# Side-chain swaps in a minibinder against the arsenical resistance operon repressor

The binder covers a mixed surface of helix, strand and loop on the bacterial arsenical resistance operon repressor. This surface takes in a helix bearing glutamine and serine side chains, a pair of strands with a hydrophobic stretch at their connecting loop, and part of the C-terminal region.

Target sequence: MEQFAQIFKSLSDPIRLRIVMLLQNEGELCVCDLMAVLGLPQSTVSRHLAYLKRNGWVSDRRQGIWMKYRVSSDCSPLCTDLMKSLLRHAAESHEAERDRSSLESFLKAKSRPCQ

Starting binder, a helical protein of 75 residues: GDDEEMFAYEAIGTLIYALAMAPDGPKELTEEAIEAFIEKMKKTEKDFDEKKFKKILEENWDELKEAYKEMRANQ

A model of the two together, with the target as the first chain:
Amino acid sequence: MEQFAQIFKSLSDPIRLRIVMLLQNEGELCVCDLMAVLGLPQSTVSRHLAYLKRNGWVSDRRQGIWMKYRVSSDCSPLCTDLMKSLLRHAAESHEAERDRSSLESFLKAKSRPCQ
Amino acid sequence: GDDEEMFAYEAIGTLIYALAMAPDGPKELTEEAIEAFIEKMKKTEKDFDEKKFKKILEENWDELKEAYKEMRANQ
């Protein structure tokens, strides 16, 4: 039961919910992308990413000088089902729409510097 | 540790965006701008390892300069 509790606990934070939704929708993002959308300093975003990584929600890879994050391909069936439910129900929220619009604008202005 | 190494790599992106996306950011990446960033990170970030960050900068300097130049040109 402990491992299931940790999966739910990982999502019991609004910032972590927004992070996993952003990563799932875009595929891969850098910390700077998340900082820009969330309006948060690196320390806050990195702490949440480290927490999500330790609990199996996200994985990272290095591409040259860039550290990229994505939803882990090894996410358990429970993680996968929770993600689908989260996306289905939260996509209609004003906050989710603002996050998607903010990320789109930021990536456009950036002209793919992380890629 | 591995967490400090990852934080240092993540800080590369933070450095590039803090300077390149700033309206008055330098046209080229300068030592003065990097040192100011390092001092800010040291004051605000417990997990920031200056030595590891500088090592990453040195090992990847050419790629960093090109990434900055490209991003700055898009401003």

All structures and effects on binding described here are computed, not measured, and may be mistaken. Each mutant is compared with the template, meaning the best design up to that point.

## Thr44→His

Binder Thr44, in helix 2, has no lasting contact with the target. With histidine there, predicted affinity is about the same, and the template stays. The new side chain also fails to engage the target, which probably explains the result.

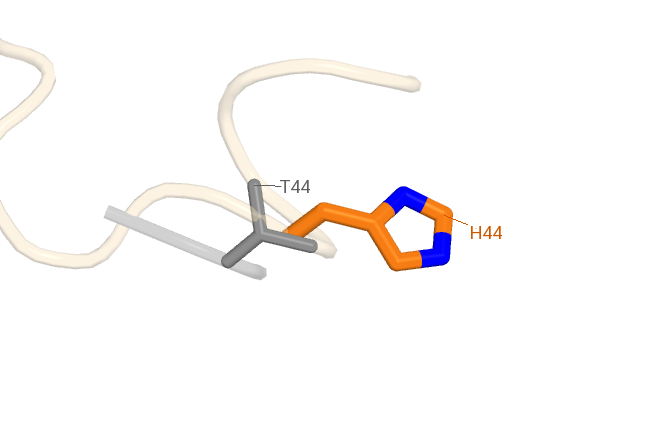
Thr44→His, with no target residue near enough to draw; close-ups show the old side chain in gray, the new one in orange and target residues in blue. Dashes in these pictures mark polar contacts in a single prediction; the discussion ignores those that don't recur across predictions.

## Glu63→Met

In binder helix 3, Glu63 lies against target Gly64 and Ile65 and hydrogen-bonds to the Ile65 backbone. The methionine mutant is predicted to bind worse and is dropped. Met63 only grazes target Ile65, and binder Ile12 loses its contact with that residue. The likely cause is that methionine cannot replace the carboxylate's hydrogen bond to the loop.

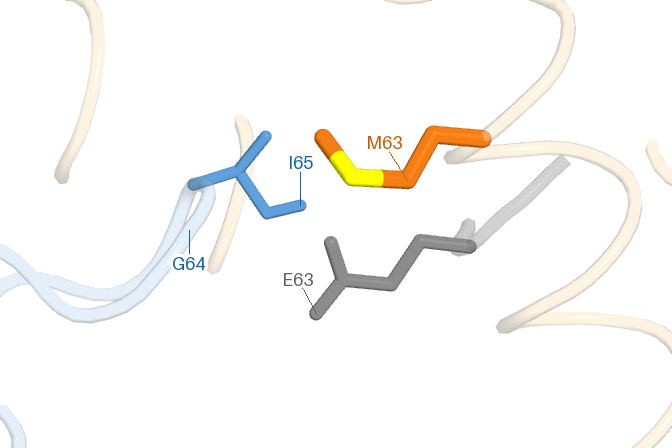
Glu63→Met beside target Gly64 and Ile65.

## Phe7→Asn

Phe7, in binder helix 1, rests on target Gln42, Ser43 and Ser46, with a backbone hydrogen bond to Gln42. Asparagine brings a large predicted loss, so phenylalanine remains. The mutant cannot be placed reliably on the target, leaving its contacts unknown. A short amide may cover too little of the target helix to stand in for a ring.

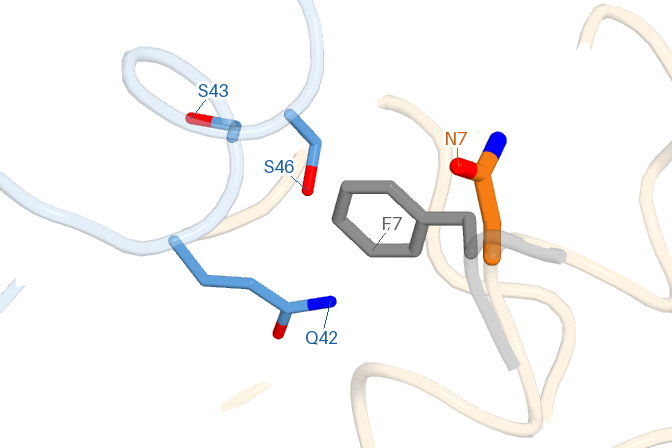
Phe7→Asn with target Gln42, Ser43 and Ser46.

## Ile12→Val

Binder Ile12, in helix 1, meets target Ile65. Shortening it to valine has a neutral predicted effect, and the swap is not kept. Val12 still reaches Ile65, so the extra carbon appears dispensable. Some contacts shift around target Ala109 and Lys110, with no evident net benefit.

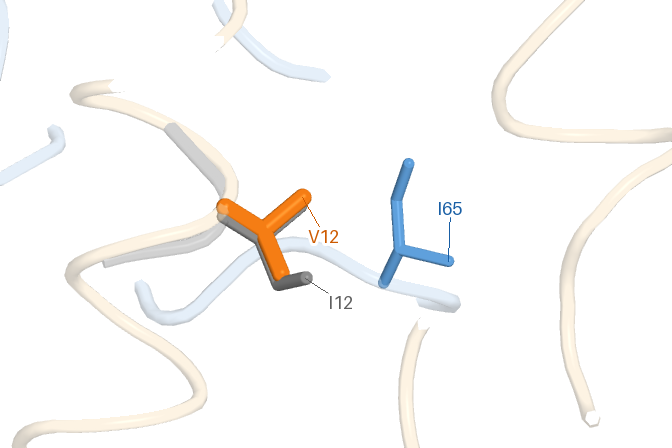
Ile12→Val next to target Ile65.

## Glu10→Asn

Glu10, in binder helix 1, sits against target Val31, Met67 and Tyr69 and hydrogen-bonds to Ser46 and Tyr69. Predicted affinity is higher with asparagine, and this mutant becomes the template.

Asn10 keeps those hydrogen bonds and now lies against target Val31, Gln42 and Tyr69. Nearby, binder Met6 trades target Asp60 for Leu49 and Ala50, while binder Phe7 trades packing with target Gln42 and Ser43 for Arg47. A shorter, neutral side chain plausibly satisfies the same hydroxyl groups without the cost of burying a charge.

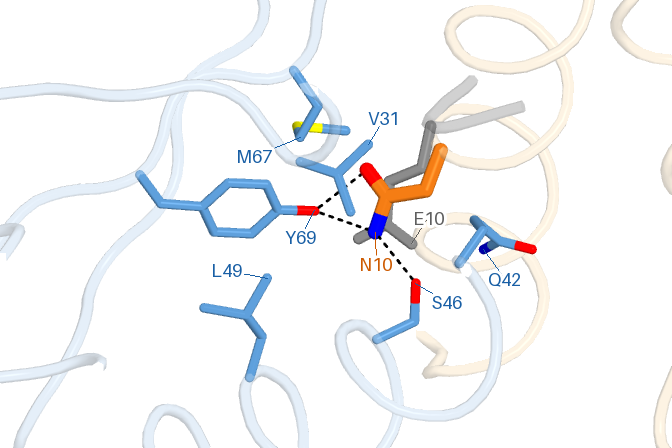
Glu10→Asn among target Val31, Gln42, Ser46, Leu49, Met67 and Tyr69.

## Gly13→Asn

One turn along helix 1, binder Gly13 has only marginal contact with target Cys32 and Trp66. The asparagine mutant is predicted to bind better and is carried forward.

Asn13 hydrogen-bonds to the backbone of target Ile65 and Met67 and leans on Trp66. Binder Tyr9 also gains contact with target Ile65, though binder Met6 leaves target Leu49. An amide can both donate and accept hydrogen bonds, which probably suits this exposed backbone. Replacing glycine may also steady the helix.

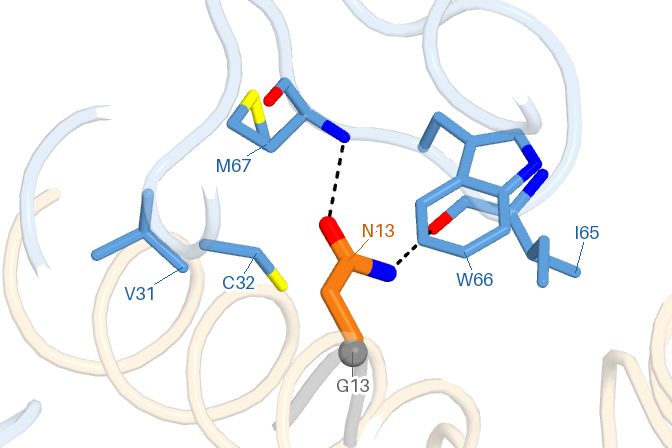
Gly13→Asn with target Val31, Cys32, Ile65, Trp66 and Met67.

## Met41→Glu

Binder Met41, in helix 2, just brushes target Gln42. Glutamate leaves predicted affinity essentially unchanged, and the template stands. Glu41 engages Gln42 no more closely than methionine does, and a new contact between binder Glu45 and target Ser43 seems to add little.

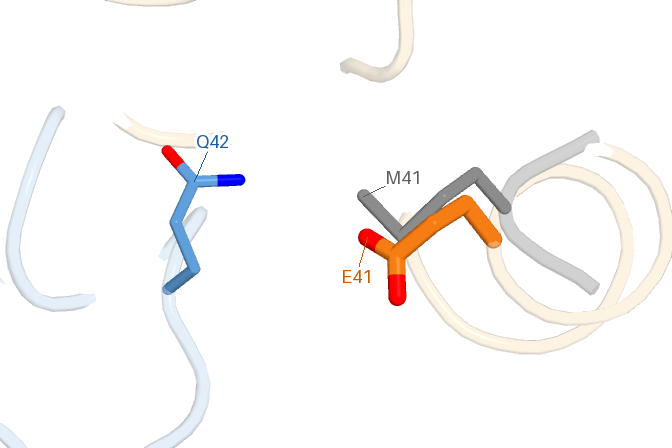
Met41→Glu near target Gln42.

## Ala11→Leu

Ala11, in binder helix 1, is also at the fringe of target Gln42. The leucine mutant is about level by the score and is not retained. Leu11 does settle against Gln42, but binder Ile16 parts from target Trp66, and binder Glu45 loses its hydrogen bond to target Ser43. These changes may cancel out.

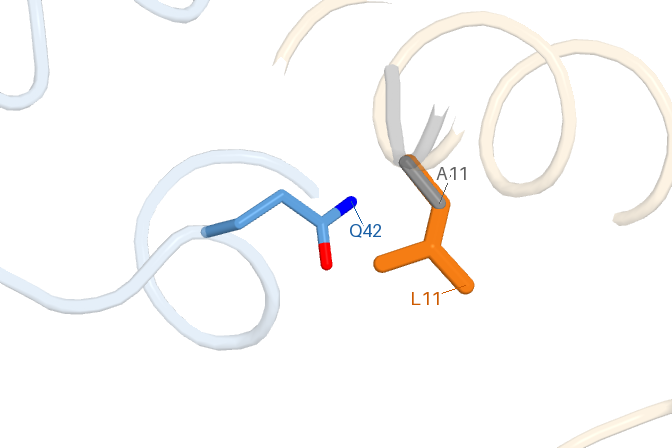
Ala11→Leu beside target Gln42.

## Asp3→Met, Met6→Lys and Tyr9→Leu

These swaps all lie in binder helix 1. Asp3 forms a salt bridge with target Arg54, and Met6 contacts target Ala50 and Tyr69. Tyr9 lies across target Arg62, Ile65 and Met67, hydrogen-bonding to the arginine. The combined predicted effect is negative, and none of the swaps is kept.

Met3 loses the salt bridge and only skims target Ala50. Lys6 pairs with target Asp60 and touches Met67, but comes near the positive charge of target Lys53. Leu9 preserves the tyrosine's packing without its hydrogen bond. Lost polar bonds and charge repulsion could outweigh the gains, which include new bonds from binder Glu5 and Asn60 to target Arg62, but no single swap can be blamed.

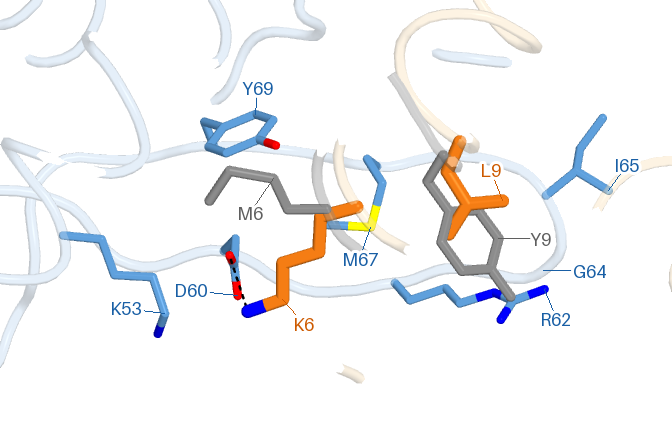
Met6→Lys and Tyr9→Leu with target Lys53, Asp60, Arg62, Gly64, Ile65, Met67 and Tyr69.

## Leu64→Val

Leu64, in binder helix 3, is among the side chains surrounding target Ile65. Valine gives a predicted gain and enters the template. Val64 still contacts Ile65, while binder Ala67 no longer does, and binder Glu45 gains packing against target Ser43. These small shifts do not clearly explain the gain.

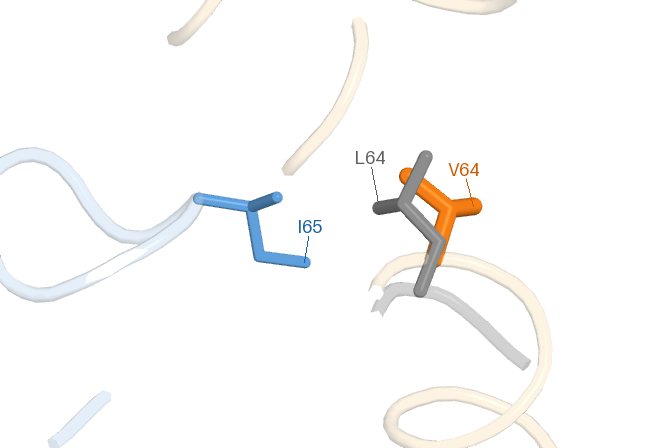
Leu64→Val next to target Ile65.

## Phe7→Leu, Glu63→Phe and Val64→Leu

In the template, binder Phe7 covers target Ser46 and Arg47. Binder Glu63 touches target Gly64 and Ile65 and bonds to the latter's backbone, and binder Val64 also adjoins Ile65. The mutant is inferior by the score and is set aside.

Leu7 reaches only target Ser46. Phe63 and Leu64 both contact target Ile65, but the backbone hydrogen bond is gone, as are those from binder Glu45 to the backbone of target Gln42 and Ser43. The loss agrees with the earlier preferences for Glu63 and Val64, although each swap's share is unknown.

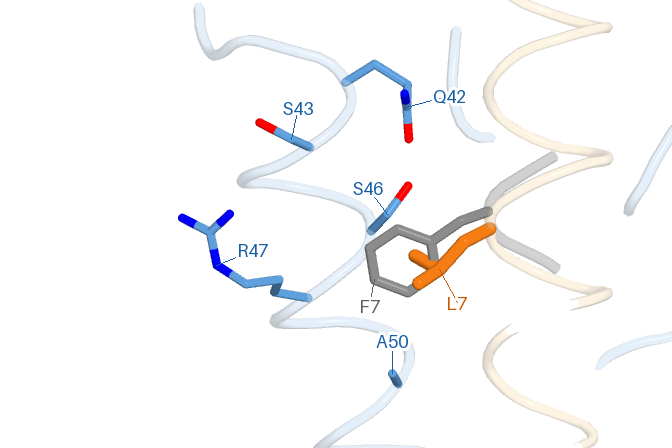
Phe7→Leu with target Gln42, Ser43, Ser46, Arg47 and Ala50.

## Ala18→Gln

Binder Ala18, in helix 1, makes no consistent contact with the target. Glutamine is predicted to bind about equally well, so the template is unchanged. Gln18 reaches the edge of target Met35, probably too lightly to matter alone.

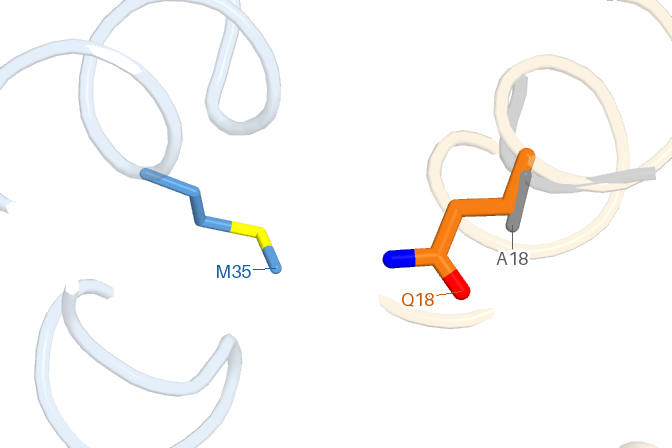
Ala18→Gln near target Met35.

## Phe7→His

This swap replaces the binder's Phe7 ring, which lies over target Ser46 and Arg47, with a smaller and more polar one. There is no clear predicted gain or loss, and Phe7 stays. His7 retains the contact with target Ser46, while binder Thr14 takes over from Glu45 in packing against target Gln42. Given the asparagine result, a flat ring may matter more here than hydrophobicity, though that mutant has a different template.

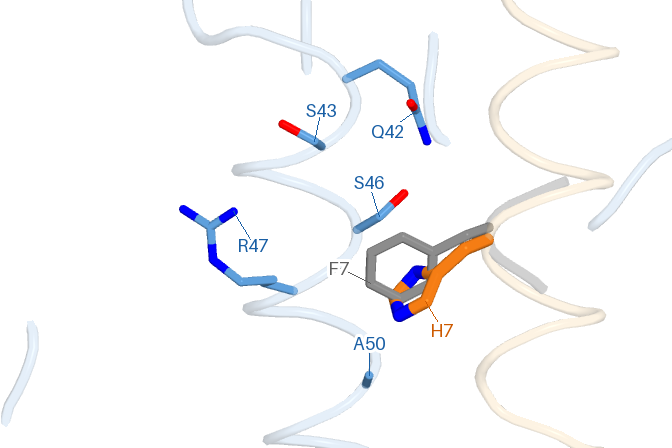
Phe7→His with target Gln42, Ser43, Ser46, Arg47 and Ala50.

## Thr44→His on the current template

Binder Thr44 still has no stable partner on the target. The predicted effect of histidine is again neutral, and the swap is not adopted. As before, His44 forms no persistent contact that might favor binding.

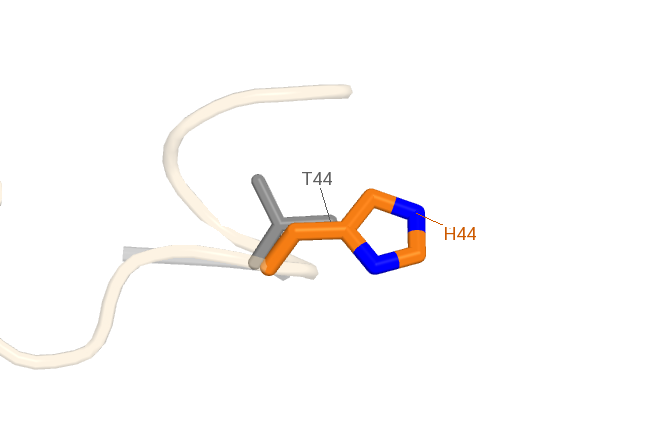
Thr44→His, with no target residue close enough to be shown.

## Ala18→Gln, Met41→Glu and Thr44→His

Binder Ala18 and Thr44 lack steady contacts, while Met41 now rests against target Gln42. With the swaps combined, predicted affinity is higher, and the mutant becomes the template.

Glu41 hydrogen-bonds to target Gln42, His44 lies against target Pro41, and Gln18 grazes target Met35. Among other shifts, binder Thr14 gains target Gln42, and binder Tyr17 exchanges target Lys110 for Pro113. Each swap is neutral alone, although Met41→Glu is tested singly only on an earlier template. Together they may seat helix 2 more favorably, but the gain cannot be assigned to any one of them.

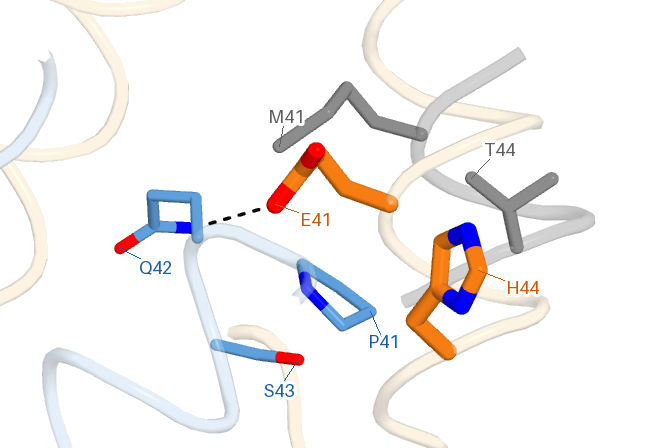
Met41→Glu and Thr44→His beside target Pro41, Gln42 and Ser43.

## Asp2→Leu

At the start of helix 1, binder Asp2 makes glancing contact with target Lys53. Predicted affinity hardly moves with leucine, and aspartate is retained. Leu2 finds no regular partner, although binder Asp3 gains contact with target Ala50. The position seems too peripheral to contribute much.

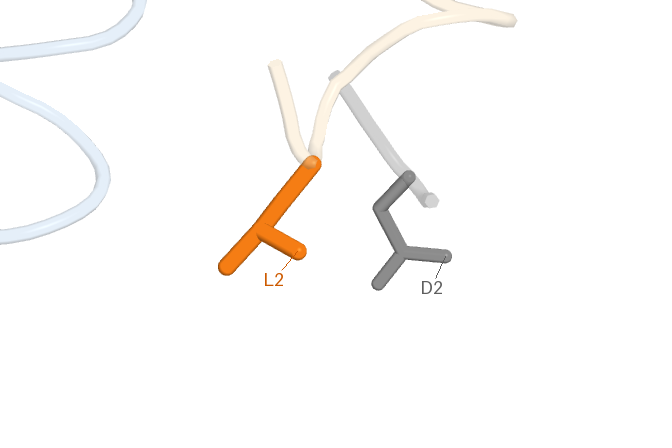
Asp2→Leu, with the old binder laid onto the new pose and no target residue near enough to draw.

## Tyr17→Met

Binder Tyr17, in helix 1, fits against target Cys32, Phe106 and Pro113. The methionine mutant is comparable by the score, so the template keeps tyrosine. Met17 contacts target Cys32 and Lys110, binder Met21 picks up target Phe106, and binder Met71 loses target Pro113. The packing appears to redistribute without improving.

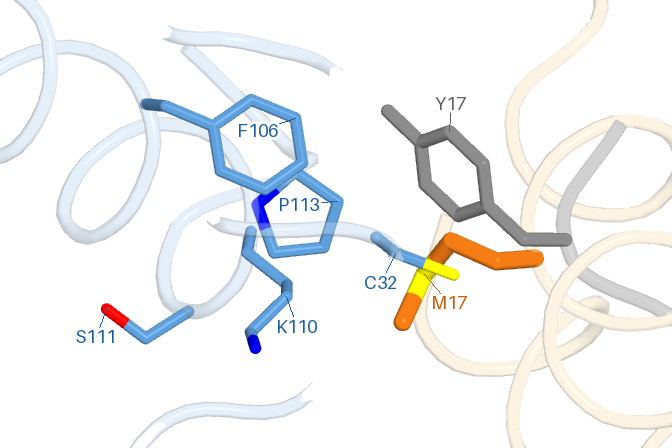
Tyr17→Met with target Cys32, Phe106, Lys110, Ser111 and Pro113.

## The final design and what the predictions favor

The best design overall carries Glu10→Asn, Gly13→Asn, Ala18→Gln, Met41→Glu, Thr44→His and Leu64→Val. It is predicted to bind far better than the starting binder, and its interface is modelled with confidence.

Final sequence: GDDEEMFAYNAINTLIYQLAMAPDGPKELTEEAIEAFIEKEKKHEKDFDEKKFKKILEENWDEVKEAYKEMRANQ

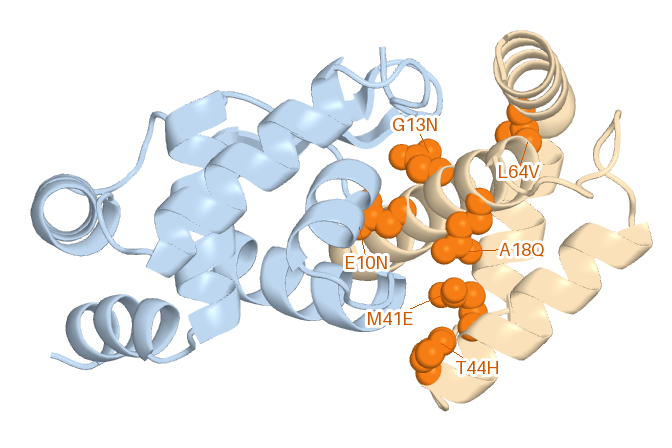
The whole final complex, with the target in pale blue, the binder in pale orange and side chains that differ from the start as orange spheres.

Binder helix 1 carries much of the interface. The predictions favor compact, neutral hydrogen-bonding side chains at its center: Asn10 for target Ser46 and Tyr69, and Asn13 for the backbone of target Ile65 and Met67. They also favor a ring at binder position 7, either phenylalanine or histidine, over target Ser46.

In helix 3, the preference is for Glu63 bonding to the backbone of target Ile65, with valine rather than leucine beside it at position 64. In helix 2, Glu41 and His44 meet target Gln42 and Pro41 and are favored as a set with Gln18. Binder positions 2, 11, 12 and 17 tolerate the swaps tried, without predicted benefit.

The predictions argue against asparagine at binder position 7 and against a hydrophobic replacement for Glu63. They also disfavor the joint swap of Asp3, Met6 and Tyr9, which removes their polar bonds to target arginines and places a lysine near target Lys53.